# Mutating a minibinder against I-spanin

The target is I-spanin from Ermolyevavirinae.

Target sequence: MFNPYVIIGVLSVSLAGAGYFGYYQTKQLGAAEAKLEAANLEIKNKEATITQLQIENGKIIEKAQRYQADVQRVQIEKDRIKEKSIKDLGRVEKIAKRKSKLYEKLINKDYKNTQRQLEELTQ

Starting binder sequence: SDLAIRLLRRLERTLRRVERAINGGALSPENQIRIYYLFGRVYIQTAIMLVIVKEEEGADSELYRQIRRVFDLAAQLLSN

In silico complex, binder last:
Amino acid sequence: MFNPYVIIGVLSVSLAGAGYFGYYQTKQLGAAEAKLEAANLEIKNKEATITQLQIENGKIIEKAQRYQADVQRVQIEKDRIKEKSIKDLGRVEKIAKRKSKLYEKLINKDYKNTQRQLEELTQ
Amino acid sequence: SDLAIRLLRRLERTLRRVERAINGGALSPENQIRIYYLFGRVYIQTAIMLVIVKEEEGADSELYRQIRRVFDLAAQLLSN
């Protein structure tokens, strides 16, 4: 009851099946490795994006700090000019007594110059 | 005189326009300081003129009233 052709047929089919299954498992492993590499690249790209956002945020904070310093500097100078103007107001009567009858002509020239400077600074 | 009054009215309008430009936030810190200095000059010069014109033309004169308007505006601008 030993038939060599049946034995050879069964072994041949088994070997082809095992070879096909081995090839299929190797292909699935290569696909999984490609997915892992793609995921690692995506993680690396996201890390670079986070680093860039941190740099940009630092620049925004620095600009805001400079703006605050400029606002404080302007206010300090405005307060100084205001204090000086109030102080100078106390001497106005003395200055006015020394002015000539040409006061209108001299003051009109100064007003024209002041108006010109204001217009230049706001255009 | 009529010339002085016209110049003072133009200056008043210019001061109001400059105030809007400052409040609009478009000016550099340096230009804001220079403008504030010019407000101080207007304030003192109009104060001198008020004393002189009050004595020479009286406080009821049109010139005195126009100088007073500019003086009061400059005082307001310096308080901001």
């Amino acid at each position: 009851m030993f038939n060599p052709y049946v034995i050879i047929g069964v072994l041949s089919v088994s070997l082809a099946g095992a070879g096909y299954f081995g090839y299929y498992q190797t292909k699935q492993l290569g696909a999984a490795e490609a997915k892992l590499e793609a995921a690692n690249l995506e993680i690396k790209n996201k890390e670079a994006t986070i680093t860039q956002l941190q740099i940009e945020n630092g620049k925004i904070i620095e600009k805001a700090q400079r703006y605050q310093a400029d606002v404080q500097r302007v206010q300090i100078e405005k307060d100084r000019i205001k204090e000086k103007s109030i102080k100078d107001l106390g001497r106005v009567e003395k200055i006015a007594k020394r002015k000539s009858k040409l006061y209108e002509k001299l003051i009109n020239k100064d007003y024209k110059n002041t108006q010109r400077q204001l217009e230049e600074l706001t255009q | 005189s009529d010339l002085a009054i016209r110049l003072l009215r133009r200056l008043e309008r210019t001061l109001r326009r400059v105030e809007r430009a400052i409040n609009g936030g478009a000016l550099s810190p340096e230009n804001q300081i220079r403008i504030y200095y010019l407000f101080g000059r207007v304030y003192i010069q109009t104060a001198i003129m008020l004393v002189i014109v009050k004595e020479e033309e009286g406080a009821d004169s049109e010139l005195y009233r126009q100088i007073r308007r500019v003086f009061d505006l400059a005082a307001q601008l310096l308080s901001n």

All structures and binding effects described here are computed predictions, not measurements.

## Trial 1: A47G

A47G removes the methyl group of Ala47, on binder helix 2, which rests against target Val92. With this mutation, the target is predicted to find the binder a looser partner than the starting design. No reliable bound structure emerges, so the cause is unclear.

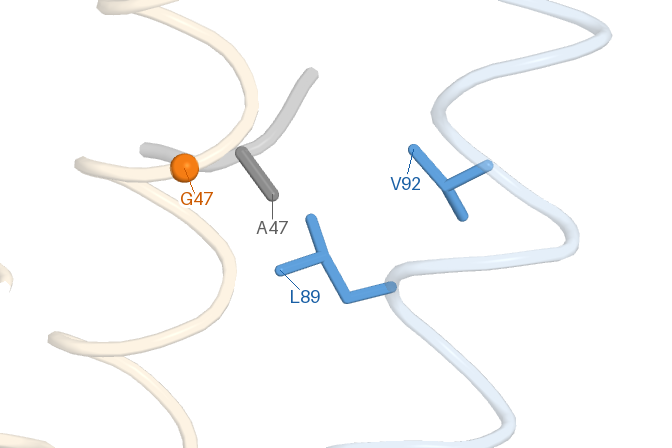
A47G, with the old residue in gray, the new in orange, and target Leu89 and Val92 in blue. Here and below, any dashes link polar atoms that lie close in one sampled model; the discussion ignores those that don't recur across predictions.

## Trial 2: V18R+M49L+L78R

Binder Val18 (helix 1) touches target Leu118 and Thr122, Met49 (helix 2) touches Ile107, and Leu78 (helix 3) grazes Ile81, Lys82 and Ser85. The variant is classed as affinity-lowering in the predictions. It cannot be placed reliably on the target; the arginines may disrupt nonpolar packing, but no mutation is isolated.

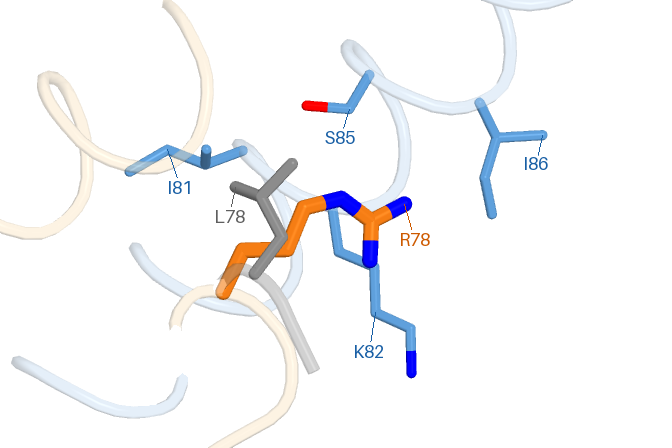
L78R with target Ile81, Lys82, Ser85 and Ile86.

## Trial 3: M49V

M49V shortens the binder side chain lying against target Ile107. Here is what it does to predicted affinity: it leaves it about unchanged. Valine keeps that contact and adds target Leu106, suggesting that a smaller hydrophobic residue suffices. The starting design remains the running best.

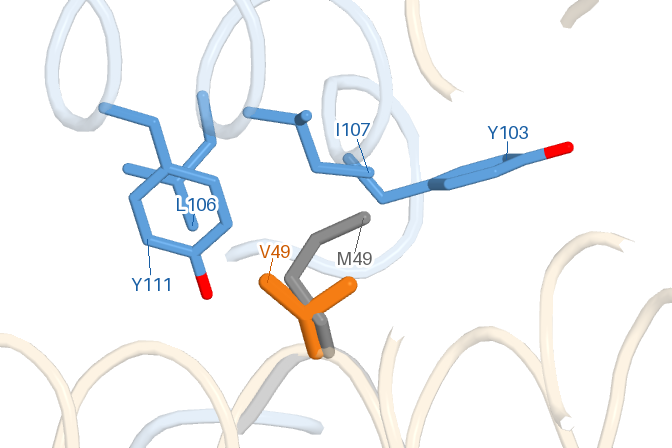
M49V with target Tyr103, Leu106, Ile107 and Tyr111.

## Trial 4: L11R+I35A+E55Q

On binder helix 1, Leu11 touches target Tyr111 and Gln115. On helix 2, Ile35 meets target Leu118 and Leu121, while Glu55 has no lasting partner. What follows from changing all three is a large predicted gain in binding, and this variant becomes the running best.

Arg11 hydrogen-bonds to target Gln115 and the Tyr111 backbone while lying along Tyr111, Thr114 and Leu118. Ala35 only grazes target Leu121, and Gln55 target Lys97. Arginine's long stem and polar tip plausibly suit this mixed surface, although the gain belongs to the three mutations together.

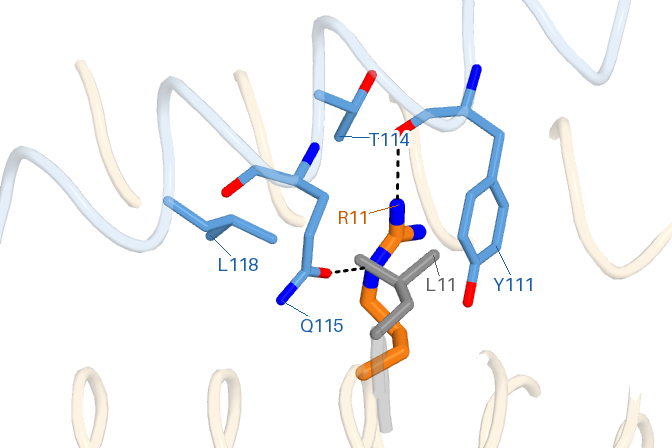
L11R with target Tyr111, Thr114, Gln115 and Leu118.

## Trial 5: T14D+R17L+V42H

Binder Thr14 hydrogen-bonds to target Gln115 and touches Leu118 and Glu119. Further along helix 1, Arg17 meets target Thr122, while Val42 on helix 2 skims target Thr114 and Leu118. The combination is expected to lower affinity.

Asp14 loses the hydrogen bond and sits near the like charge of target Glu119, a plausible penalty. Leu17 scarcely reaches target Thr122 and His42 presses against target Tyr111 and Thr114, so these may also contribute.

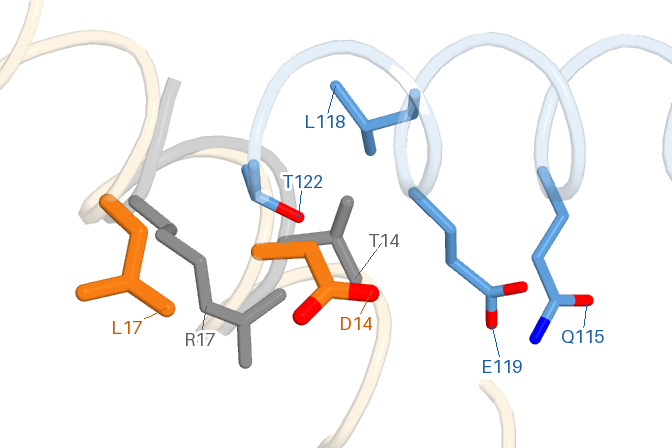
T14D+R17L with target Gln115, Leu118, Glu119 and Thr122.

## Trial 6: L38Y

Leu38, on binder helix 2, lies against target Thr114, Gln117 and Leu118. All told, the L38Y variant is predicted to bind about as well as the running best. Tyrosine touches the same residues, so the ring seems tolerated without adding much, and leucine stays.

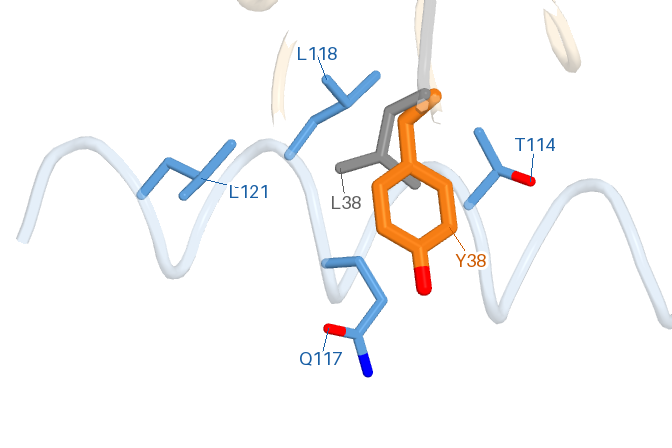
L38Y with target Thr114, Gln117, Leu118 and Leu121.

## Trial 7: E56R

Glu56, on binder helix 2, sits near the similarly negative target Glu104. With E56R, the target is predicted to find the binder a tighter partner, and the mutation joins the running best. Arg56 forms a salt bridge with target Glu104, so the likely benefit is that repulsion becomes attraction.

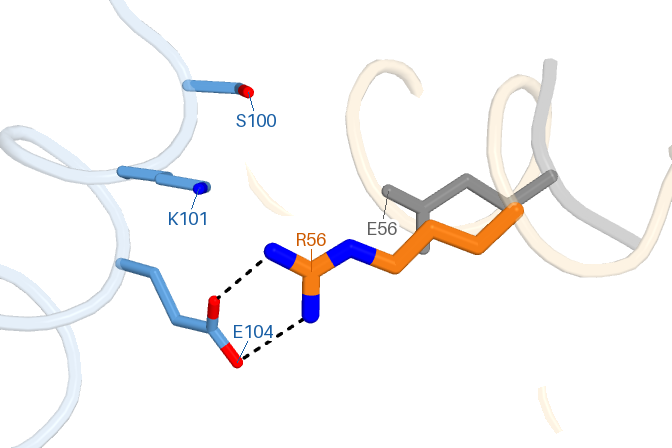
E56R with target Ser100, Lys101 and Glu104.

## Trial 8: Q32L+V42Y+N80R

On binder helix 2, Gln32 touches target Val74 and Val42 skims Thr114 and Leu118; the terminal Asn80 grazes target Lys78. The predictions mark this variant as strongly affinity-lowering.

Leu32 keeps its contact, and Arg80 makes a backbone hydrogen bond to target Lys78. Tyr42 reaches target Tyr111, Thr114 and Leu118 and bonds to Gln115, while binder Arg11 loses its hydrogen bonds. The ring may crowd out the arginine, though it is not tested alone.

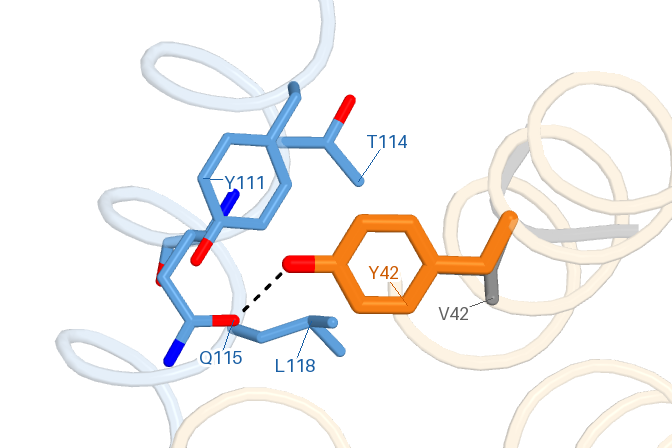
V42Y with target Tyr111, Thr114, Gln115 and Leu118.

## Trial 9: R11Q

Binder Arg11 bonds to target Gln115 and the Tyr111 backbone, and touches Leu118. The computed effect of R11Q is a drop in affinity. Glutamine keeps the Gln115 bond but loses the backbone bond and the Leu118 contact, which may matter in this particular design.

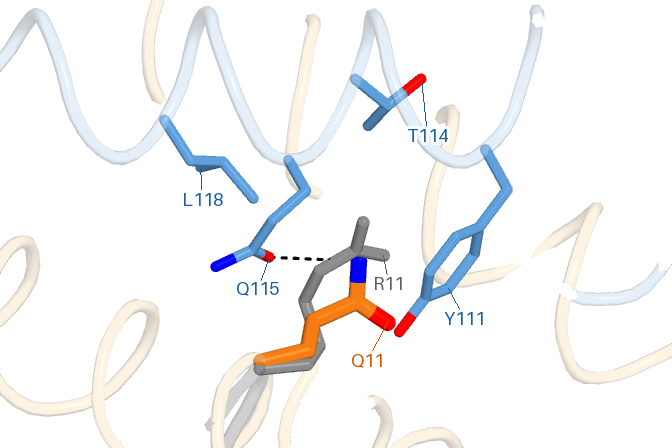
R11Q with target Tyr111, Thr114, Gln115 and Leu118.

## Trial 10: L78E

Binder Leu78 lightly brushes target Lys78, Ile81, Lys82 and Ser85. Changing it to glutamate brings a severe impairment of predicted binding. Glu78 gains a hydrogen bond to target Ser85, so the contacts do not explain the loss. Partly burying a charge may be the cost.

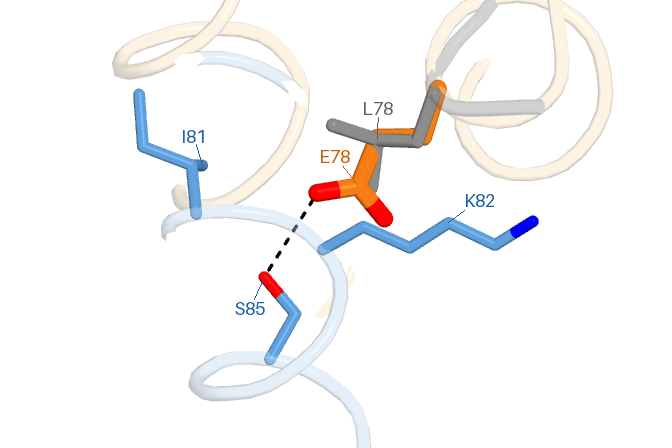
L78E with target Ile81, Lys82 and Ser85.

## Trial 11: P29L

Pro29, early in binder helix 2, rests on target Asp70. P29L is expected to reduce affinity. Leucine also reaches target Val74, but binder Gln32 loses its contact there. Proline often suits the start of a helix, and its rigidity may help here.

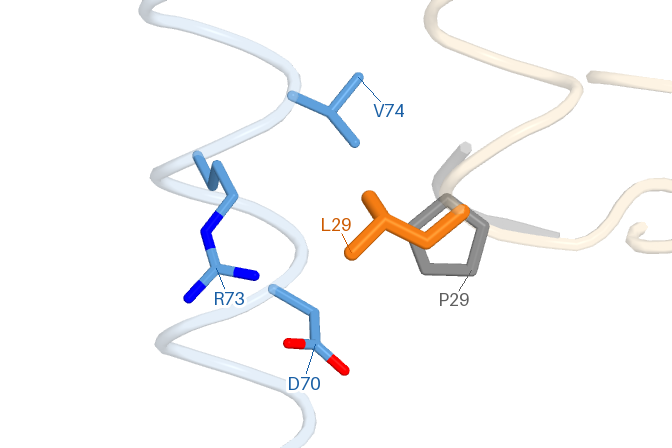
P29L with target Asp70, Arg73 and Val74.

## Trial 12: Y36I

Tyr36, on binder helix 2, lies across target Val74 and Lys78. Overall, the Y36I variant is modelled as binding more weakly. Isoleucine keeps target Lys78 but trades Val74 for Ile81, suggesting that tyrosine's shape fits better.

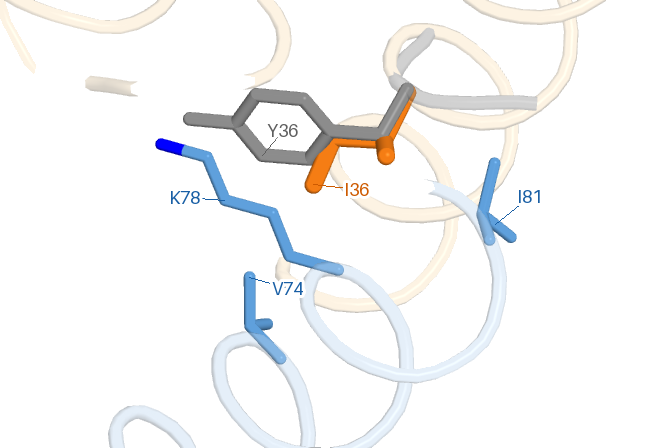
Y36I with target Val74, Lys78 and Ile81.

## Trial 13: R17H+Y36W+I52Y

Binder Arg17 hydrogen-bonds to target Thr122, Tyr36 spans target Val74 and Lys78, and Ile52 on helix 2 touches target Ser100, Tyr103 and Glu104. With all three replaced, the target is predicted to find a looser partner.

His17 loses the bond, Trp36 loses target Val74, and Tyr52 merely grazes target Ala96. Binder Ile48 also leaves target Tyr103 and Ile107. The larger rings may fit poorly, but the effects cannot be separated.

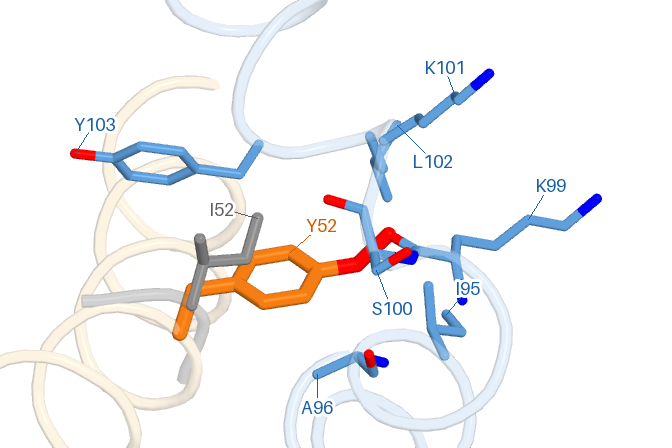
I52Y with target Ala96, Lys99, Ser100 and Tyr103.

## Trial 14: A47G

In the running best, binder Ala47 no longer rests on target Val92 and only skims Leu89 and Glu93. Here A47G is computed to be affinity-enhancing, and it is carried forward.

Gly47 hardly reaches target Leu89, but binder Tyr43, Gln55 and Phe71 gain contacts with target Ile86, Lys97 and Leu89, respectively, while binder Ile44 and Gln45 lose some. Removing the methyl may let the helices settle differently. Given trial 1, the benefit appears to depend on the intervening mutations.

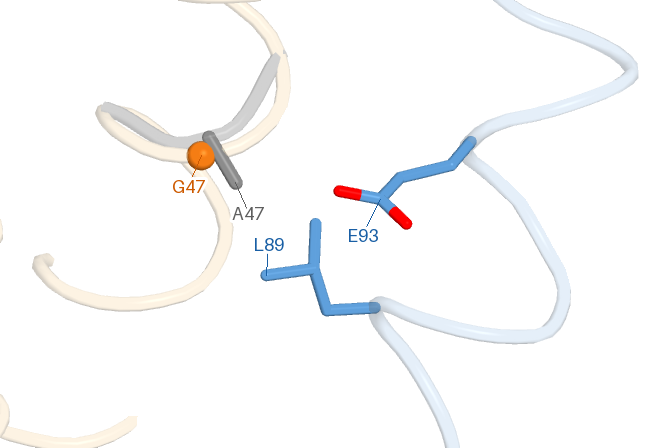
A47G with target Leu89 and Glu93.

## Trial 15: Y37R

Tyr37, on binder helix 2, just brushes target Ile81. What Y37R does is keep predicted affinity roughly level, so it is not retained. Arg37 leans more fully on Ile81, but binder Arg41 loses its salt bridge to target Asp110, perhaps cancelling any gain.

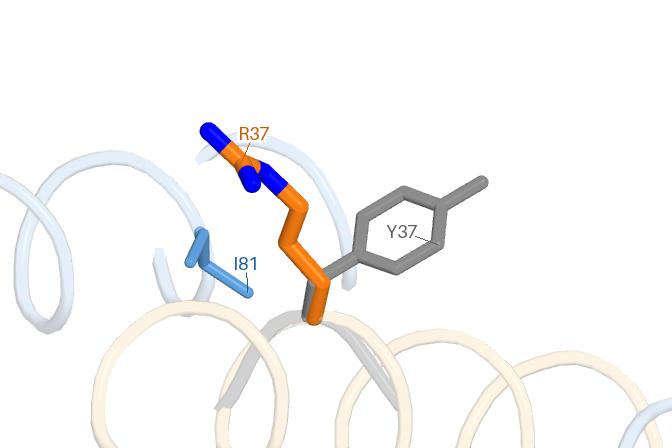
Y37R with target Ile81.

## Trial 16: L78E

Binder Leu78 now rests against target Lys82. What follows from L78E is a large loss of predicted binding. Glu78 keeps that contact and bonds to target Ser85, so contacts again offer no explanation. As in trial 10, the site may tolerate charge poorly.

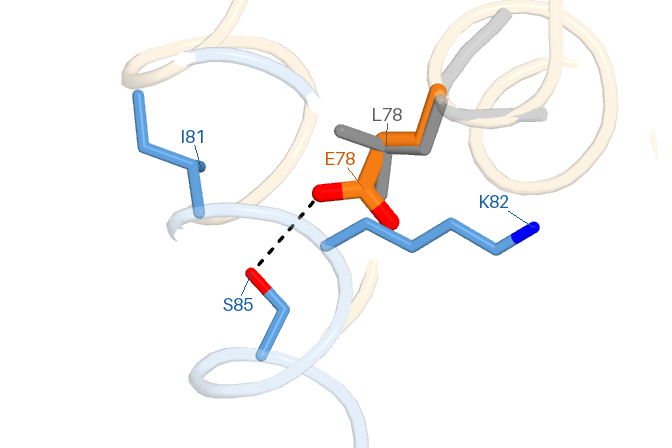
L78E with target Ile81, Lys82 and Ser85.

## Trial 17: R11Q

Binder Arg11 still bonds to target Gln115 and the Tyr111 backbone, and touches Thr114 and Leu118. This time R11Q is expected to leave affinity essentially intact, and arginine stays in the running best.

Gln11 makes the same contacts as in trial 9. Binder Gln45 gains packing against target Asp110, which may compensate, so arginine's advantage appears to depend on context.

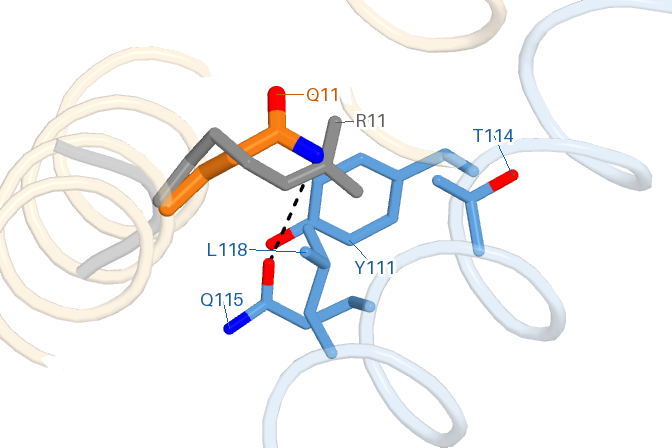
R11Q with target Tyr111, Thr114, Gln115 and Leu118.

## Trial 18: Q45N

Gln45, on binder helix 2, hydrogen-bonds to target Asp110 and Thr114. On balance, the Q45N variant is predicted to bind much the same, and it is not kept. The shorter amide retains the Asp110 bond and exchanges the Thr114 bond for contact with target Ile107, apparently an even trade.

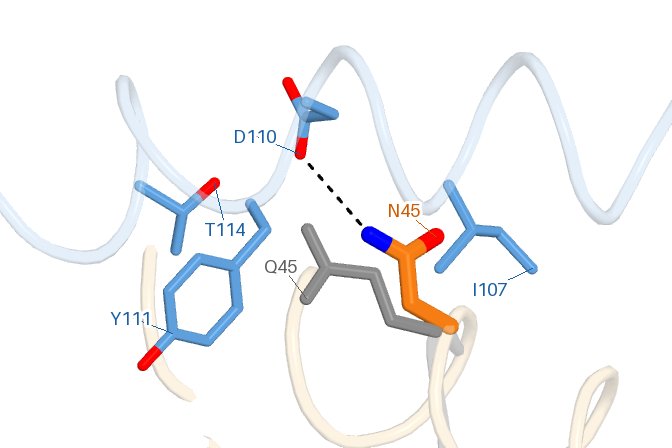
Q45N with target Ile107, Asp110, Tyr111 and Thr114.

## Trial 19: R41M

Arg41, on binder helix 2, forms a salt bridge with target Asp110. With R41M, the target is predicted to hold the binder about as tightly as before. Met41 only grazes target Thr114, and binder Gln45 also loses its bond to Asp110, suggesting that these polar links add little net benefit. The running best stands.

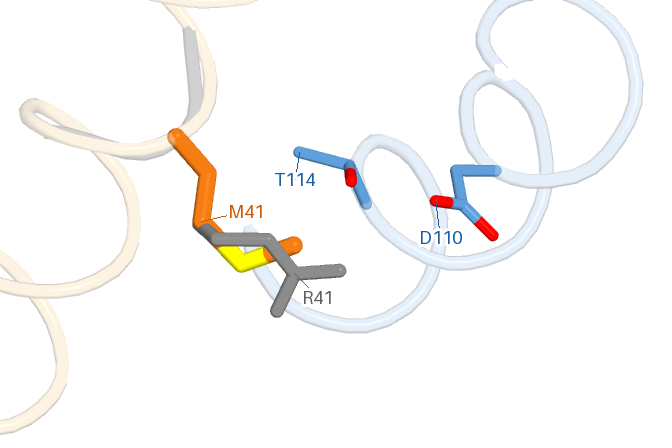
R41M with target Asp110 and Thr114.

## What this target wants from a binder

The best design overall is that of trial 14, carrying L11R+I35A+A47G+E55Q+E56R. It is predicted to bind far better than the start, through a confidently modelled interface.

Final sequence: SDLAIRLLRRRERTLRRVERAINGGALSPENQIRAYYLFGRVYIQTGIMLVIVKQREGADSELYRQIRRVFDLAAQLLSN

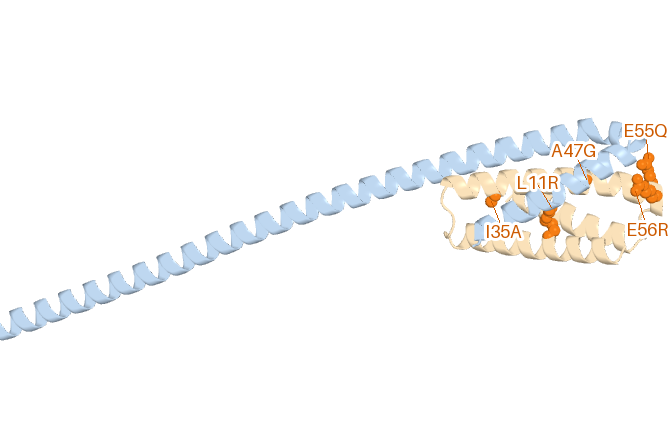
The final complex, with the target pale blue, the binder pale orange and the mutated side chains as orange spheres.

On binder helix 1, the predictions favor a long hydrogen-bonding side chain at position 11, facing target Tyr111 and Gln115: arginine, or glutamine once Gly47 is present. Binder Thr14 also bonds to target Gln115, and Val18 covers target Leu118 and Thr122.

On helix 2, they favor Pro29, Tyr36 and a positive residue at 56 opposite target Glu104, with hydrophobic Ile48 and Ile52 against target Tyr103. Glycine at 47 helps only in the already mutated design. Binder positions 37, 38, 41, 45 and 49 each tolerate the single substitution tried. On helix 3, leucine is preferred at 78.

The predictions argue most clearly against glutamate at binder position 78. Less certainly, because these come only in combinations, they disfavor aspartate at 14, arginine at 18 or 78, and rings at 42 or 52.